# Shaping a nanobody to a mixed polar and nonpolar surface

A binder facing both greasy and charged side chains has to bury the first kind without stripping the second of water and leaving them unpaired. The site studied here, on a bacterial cytotoxic translational repressor from a toxin-antitoxin stability system, posed that problem across helices, strands and loops. Structures and binding outcomes were all computed, and experiments might tell a different story.

Target sequence: MPAKVPPFKLQFETIFLESYSRLKPTEQKVIDKAVRRLTTNPRHPSLAIHKAKNAEGKYAEGGNDVFIAYASKSLRVTFEYGPKPGMIAFRNCGYHETCERKI

Starting nanobody: QVQLQESGGGLVQAGGSLRLSCAASGTISSIRLSGWYRQAPGKEREFVATIDDDGRTNYADSVKGRFTISRDNAKNTVYLQMNSLKPEDTAVYYCAVQLSDEGVSFYWGQGTQVTVSS

The predicted pose of the binder on its target:
Amino acid sequence: MPAKVPPFKLQFETIFLESYSRLKPTEQKVIDKAVRRLTTNPRHPSLAIHKAKNAEGKYAEGGNDVFIAYASKSLRVTFEYGPKPGMIAFRNCGYHETCERKI
Amino acid sequence: QVQLQESGGGLVQAGGSLRLSCAASGTISSIRLSGWYRQAPGKEREFVATIDDDGRTNYADSVKGRFTISRDNAKNTVYLQMNSLKPEDTAVYYCAVQLSDEGVSFYWGQGTQVTVSS
């Protein structure tokens, strides 16, 4: 049997946790699904991941790049790879405009 | 499947201390994140502190230096030591845990009241 690739280990920034707690339960489920997809397959087409042009991340492991993923048409998740190999650090989530103002 | 029981709330004078506890029970898988949120009347729920499975802590700026989160893995219990309490800390404090096999979803406790009198 082929070896399974272990999922990314997750870390959450304070802003992410604050923003998540203010979302409605139905919106939280949408974020949950996107985070689950990110942890197992960042190349999943529905995520439509792209690099944020005007943001610099904290972690050299991810090249100091910040990424944006779609959770839905209106909801986003922002993240970077790191701080260690095999990790994702989630930075913010929420509606497109709000999430990207505090990317 | 998971039940959270907060305790340790109450009435205390400004400058005092309280220690909140949150015991998790039920069908427990690996806990990725444990934490505390609070909600004062007429305000949105506010992040207070978290501790993850590596021991990494996060604190809201309003509580840094005054509050300390810790956990006892043998008891599946997370603690919030609250020192130098201010009237602004008055709120219902909710325990929250995130299980590693459920994405980012949190289980929430019923809350415990903390009241800080001036």

Residues are numbered sequentially along each chain, without an antibody numbering scheme. Every replacement was made in the binder, and each variant was compared with its parent, the best design up to that point.

## 1. L33→M/S105→G

L33 in CDR1 packed against the target's L17, and S105 in CDR3 hydrogen-bonded to the target's D32. Replacing both was predicted to be damaging. The variant had no reliable pose, so its contacts were unknown. Methionine is more flexible than leucine and glycine has no hydroxyl, either of which might have mattered.

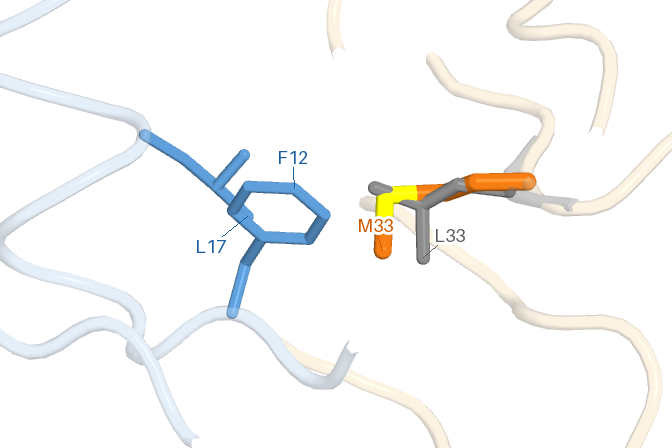
L33→M is shown with target F12 and L17, with the old side chain gray, the new one orange and the target's residues blue. Each close-up shows one of several predicted models, with close polar atoms joined by dashes; only those that persist from model to model count as bonds in the text.

## 2. D53→Y/S105→R

D53 in CDR2 formed a salt bridge with the target's K9, while S105 bonded to the target's D32. This variant was expected to be a weaker binder, and it could not be placed with confidence. Tyrosine cannot supply a negative charge for lysine, a possible cost that could not be separated from the arginine's effect.

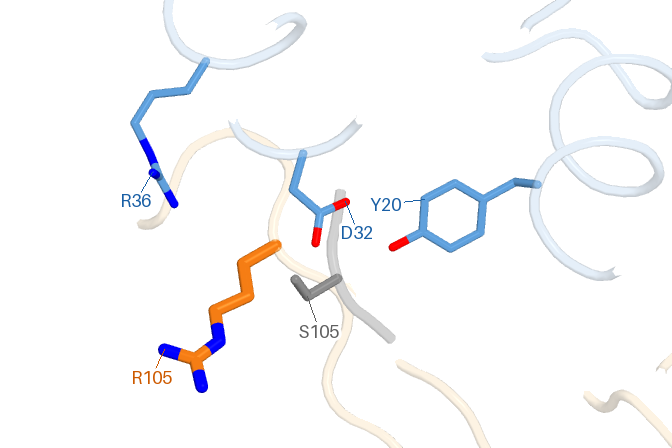
S105→R is shown with target Y20, D32 and R36.

## 3. R32→T/D54→Q/F106→Y

The binder's R32 lay against target L10, D54 paired with target K9, and F106 packed on target Y20. The modelled interface deteriorated sharply, leaving no dependable pose. Shortening the arginine, neutralizing the aspartate and adding a hydroxyl to the ring could each have contributed.

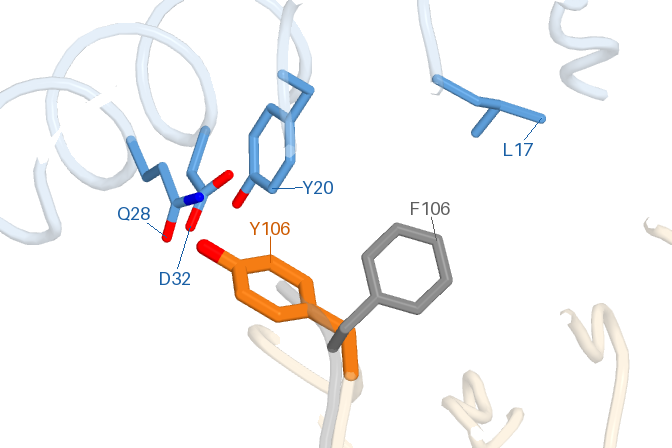
F106→Y is shown with target L17, Y20, Q28 and D32, with the variant laid onto the parent's pose.

## 4. T50→Y/V104→W/S105→H

T50 in CDR2 touched target L17. In CDR3, V104 nestled among target F12, Y20, D32 and V35, and S105 bonded to that same aspartate. The three replacements were predicted to diminish binding. No trustworthy pose emerged, but crowding was plausible, since three small side chains had become rings.

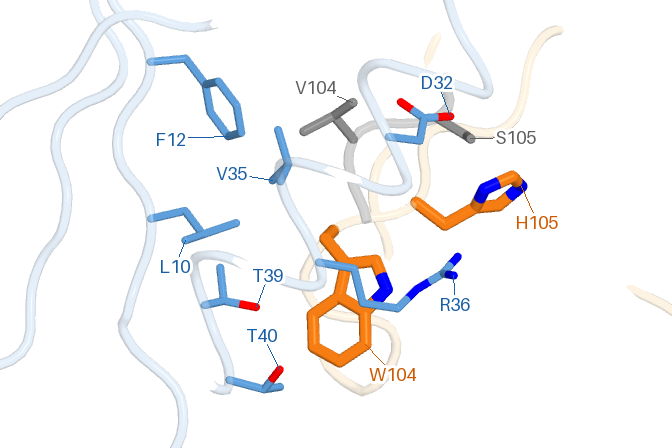
V104→W/S105→H is shown with target L10, F12, D32, V35, R36, T39 and T40.

## 5. R56→Q/F106→I

R56 in CDR2 packed on the target's Q11, hydrogen-bonded to its F12 backbone and formed a salt bridge with its E13. F106 rested on target Y20. A much weaker binder was expected, and its placement was uncertain. Glutamine can donate hydrogen bonds but lacks arginine's charge and reach, which may have hurt, although the F106 replacement could share the blame.

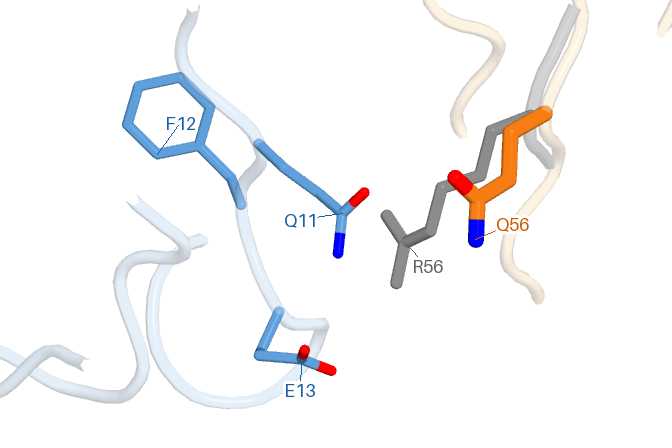
R56→Q is shown with target Q11, F12 and E13, with the variant overlaid on the parent's pose.

## 6. L33→G/R56→T

L33 covered target L17, and R56 engaged the target from Q11 to E13. This pair was predicted to be severely damaging, with no settled pose. Both replacements shortened a contacting side chain, probably sacrificing packing along with a charge pair.

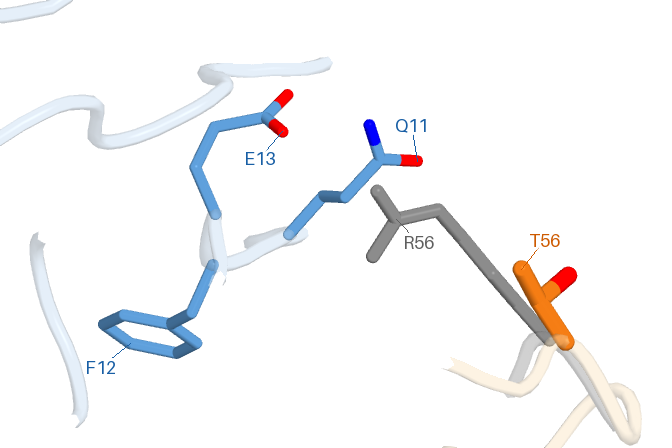
R56→T is shown with target Q11, F12 and E13, with the variant superimposed on the parent's pose.

## 7. D53→E/R56→K/F106→K

D53 and R56 made salt bridges with target K9 and E13, respectively, and F106 contacted target Y20. Modelled binding diminished greatly, and the orientation was unresolved. The first two replacements preserved charge but altered geometry, which can matter because arginine's flat guanidinium group offers hydrogen bonds that lysine cannot reproduce. Exchanging the F106 ring for lysine was another possible cause.

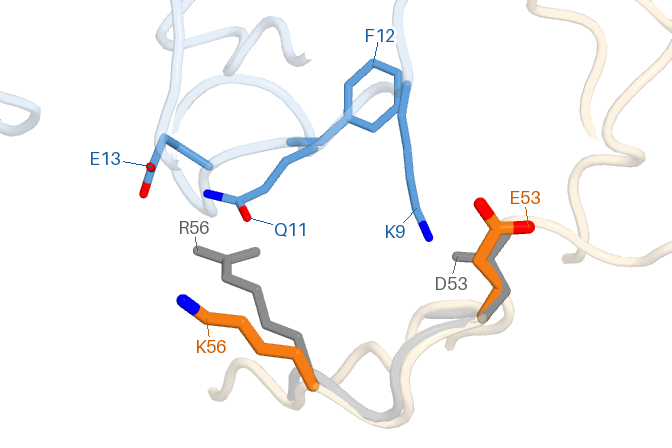
R56→K/D53→E is shown with target K9, Q11, F12 and E13, with the variant laid onto the parent's pose.

## 8. V104→T/S105→I

V104 sat in a largely nonpolar patch of the target, and S105 bonded to target D32. The modelled interface deteriorated, and no convincing pose was found. The replacements effectively moved a hydroxyl from binder position 105 to 104, perhaps mismatching both with their surroundings.

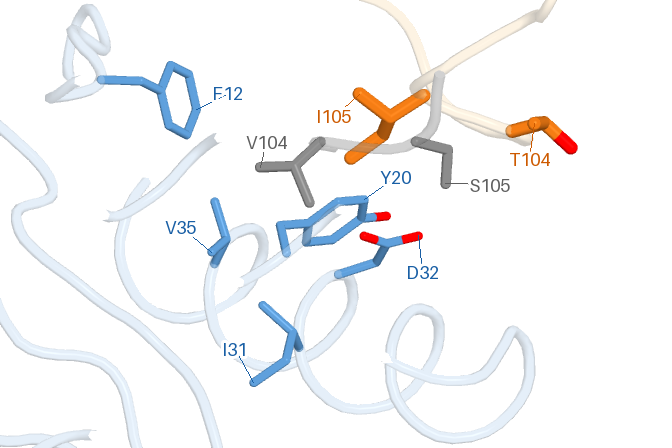
V104→T/S105→I is shown with target F12, Y20, I31, D32 and V35.

## 9. E102→Q

E102 in CDR3 had no steady contact with the target. Exchanging its acid for an amide was predicted to be advantageous, and this variant became the parent. Q102 only grazed target R36, while the binder's N58 gained packing against target L17. The gain belonged to this single replacement, but such modest contact changes did not clearly explain it.

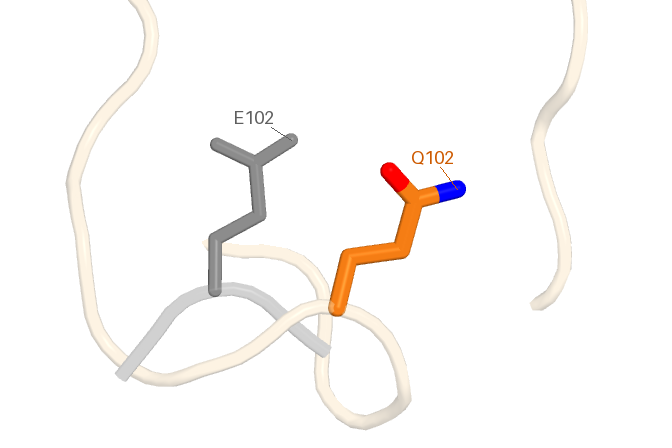
E102→Q is shown with no target residue near enough to be drawn.

## 10. V104→H

In the new parent, V104 packed against target D32 and V35. Histidine here was predicted to diminish binding drastically. Although no reliable pose was available, the loss could be assigned to one position. A larger, polar ring probably fitted poorly where a compact hydrocarbon had sat, consistent with the earlier tryptophan and threonine variants.

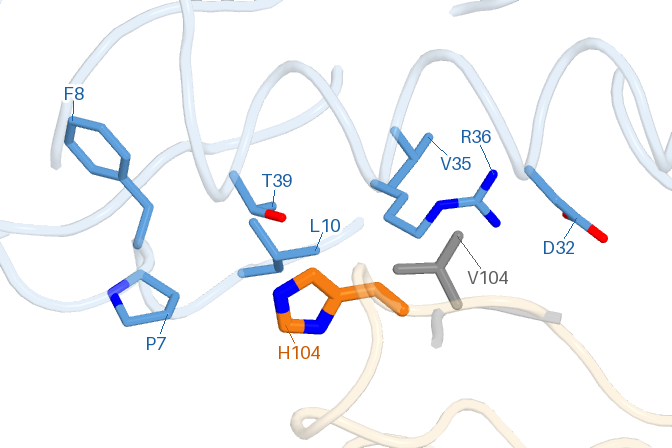
V104→H is shown with target P7, F8, L10, D32, V35, R36 and T39.

## 11. L33→S/S105→R

L33 now only brushed target F12 and L17, while S105 retained its bond to target D32. The variant was expected to be a far weaker binder and had no well-defined pose. Arginine might in principle pair with that aspartate, but any benefit was evidently not enough in combination with serine at binder position 33.

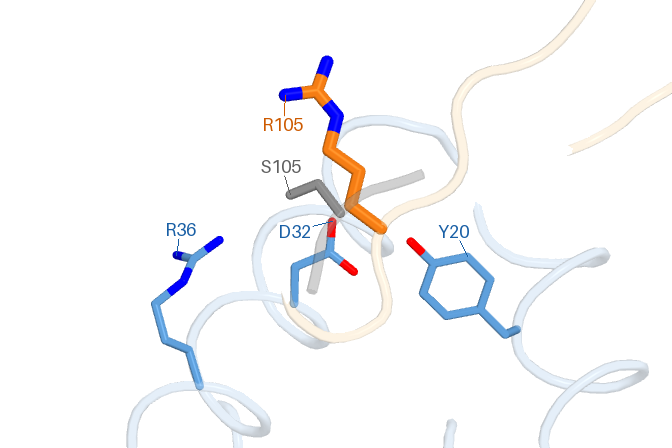
S105→R is shown with target Y20, D32 and R36.

## 12. L33→V/R56→P

L33 lightly touched target F12 and L17, and R56 still held target Q11, F12 and E13. The modelled interface deteriorated badly, and the binder's position became uncertain. Proline can offer neither arginine's hydrogen bonds nor its charge. Every variant lacking R56 had suffered a large predicted loss, suggesting that it mattered, though it was never replaced alone.

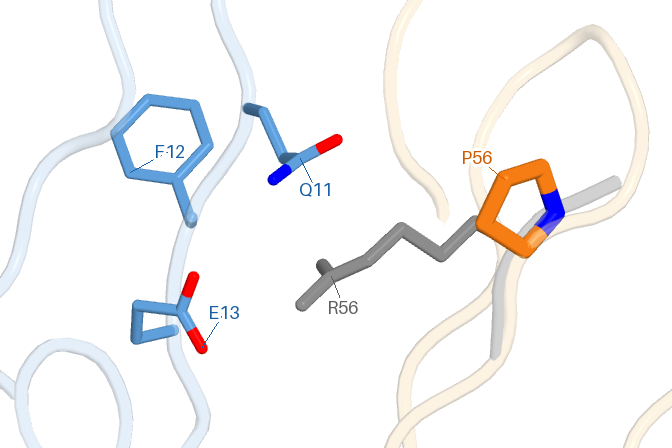
R56→P is shown with target Q11, F12 and E13, with the variant overlaid on the parent's pose.

## 13. T50→I/N58→Y

Both CDR2 residues packed on target L17, and N58 also hydrogen-bonded to the target's T14 and F12 backbone. Together the replacements were predicted to be highly damaging. With no credible pose, one could only infer that the added bulk or the loss of the amide had disturbed this region.

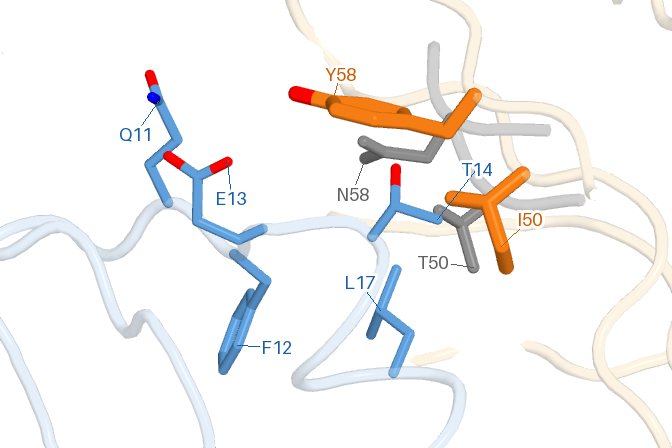
N58→Y/T50→I is shown with target Q11, F12, E13, T14 and L17.

## 14. N58→Q/V104→P

N58 contacted target F12, T14 and L17, while V104 leaned on target D32 and V35. The pair was predicted to boost binding, and both replacements joined Q102 in the parent.

The binder shifted on the target. Q58 hydrogen-bonded to the backbone of target F12 and T14, made a further hydrogen bond to T14, and packed on E13 and T14. P104 settled against target F12, F16 and Y20. Elsewhere, binder E44 formed a salt bridge with target R22 and F106 reached target L17, although R56 approached the like charge of target K58. Binder F47 and T50 lost their packing on target L17, as did Y37 on target S21.

Proline's compact, nonpolar ring probably suited the aromatic cluster, and glutamine kept an amide while extending its reach. Neither could be credited separately.

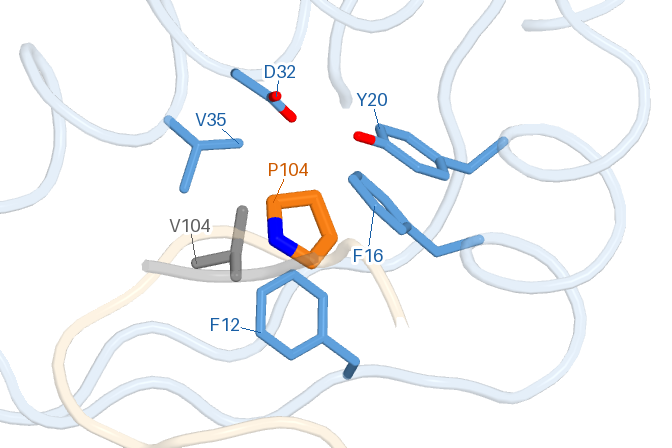
V104→P is shown with target F12, F16, Y20, D32 and V35, with the old binder laid onto the new pose.

## 15. T57→L/S105→R/F106→R

T57 in CDR2 had no steady target contact. In the shifted pose, S105 hydrogen-bonded to target Y20 and F106 packed on target L17. The modelled interface improved, and all three replacements were carried forward.

R106 kept the packing on target L17, hydrogen-bonded to its backbone and formed a salt bridge with target E18. R105 merely skimmed target Y20, and L57 made no lasting contact. Q58 lost its backbone hydrogen bonds and its packing on target E13.

R106 offered the likeliest explanation, since arginine combines a hydrocarbon stem with a charged tip, but it was not tested alone. Earlier variants carrying R105 or K106 had fared poorly with different accompanying replacements and before the shift, so context probably mattered.

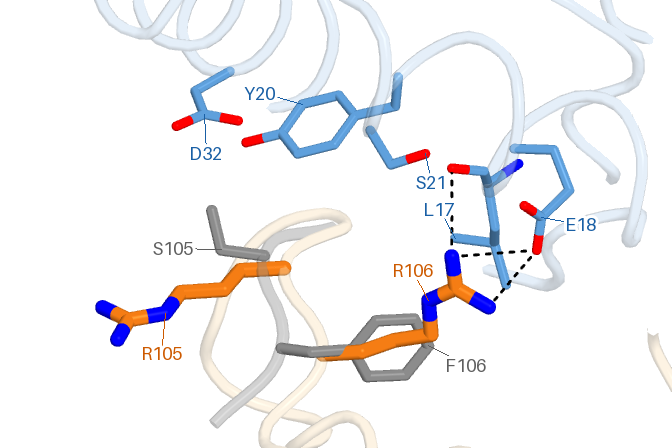
F106→R/S105→R is shown with target L17, E18, Y20, S21 and D32.

## 16. I31→T/L99→E/D101→Y

Neither I31 in CDR1 nor L99 and D101 in CDR3 touched the target consistently. The variant was expected to be a much weaker binder, and no firm pose was obtained. The parent's contacts did not explain this, though these residues may have supported the shape of the loops.

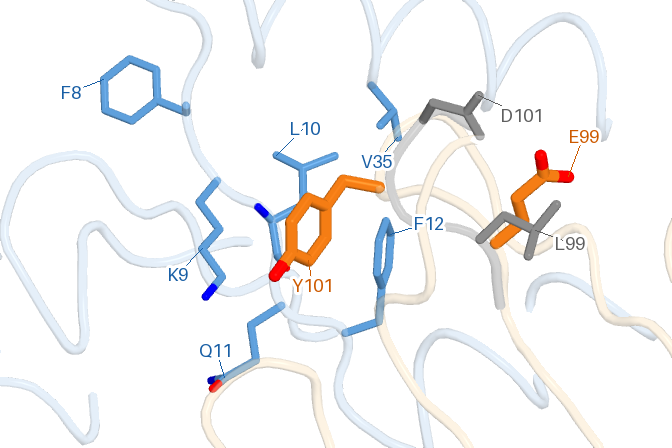
D101→Y/L99→E is shown with target F8, K9, L10, Q11, F12 and V35, with the variant superimposed on the parent's pose.

## The resulting design

Variant 15 was the best overall, carrying T57→L/N58→Q/E102→Q/V104→P/S105→R/F106→R. It was expected to be a far stronger binder than the starting nanobody, with moderate confidence in its modelled interface.

Final sequence: QVQLQESGGGLVQAGGSLRLSCAASGTISSIRLSGWYRQAPGKEREFVATIDDDGRLQYADSVKGRFTISRDNAKNTVYLQMNSLKPEDTAVYYCAVQLSDQGPRRYWGQGTQVTVSS

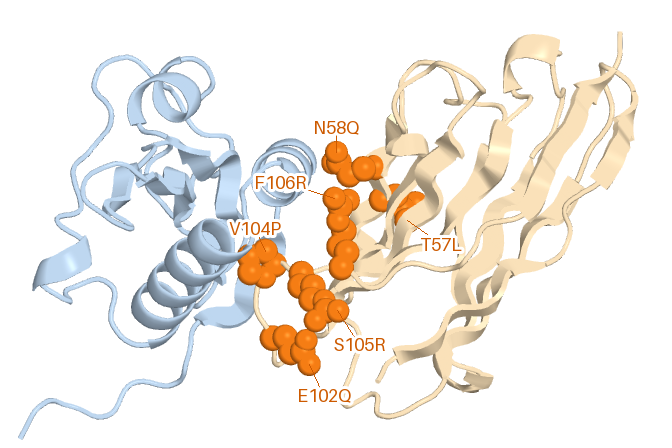
The whole final complex is shown with the target pale blue, the binder pale orange and the side chains that differ from the start as orange spheres.

## What this target wants

The predictions favored a compact, nonpolar side chain at binder position 104, with proline lying against the target's F12, F16 and Y20. Binder R32 and Q98 added packing on target F12, R32 also covered target L10, and framework F47 rested on target T14.

Around this packing, the models favored complementary charges: acidic binder residues at 53 and 54 for target K9, arginine at 56 for target Q11 and E13, and, in the shifted pose, arginine at 106 for target L17 and E18. An amide at 58 and neutral glutamine at 102 were also favored, though neither was among the main final contacts.

The predictions argued most directly against histidine at binder position 104. Combined replacements also counseled against other bulky or polar residues there, against aromatic rings at 50 or 58, and against giving up R56 or L33. Even loop residues with no steady target contact could not be assumed free to change.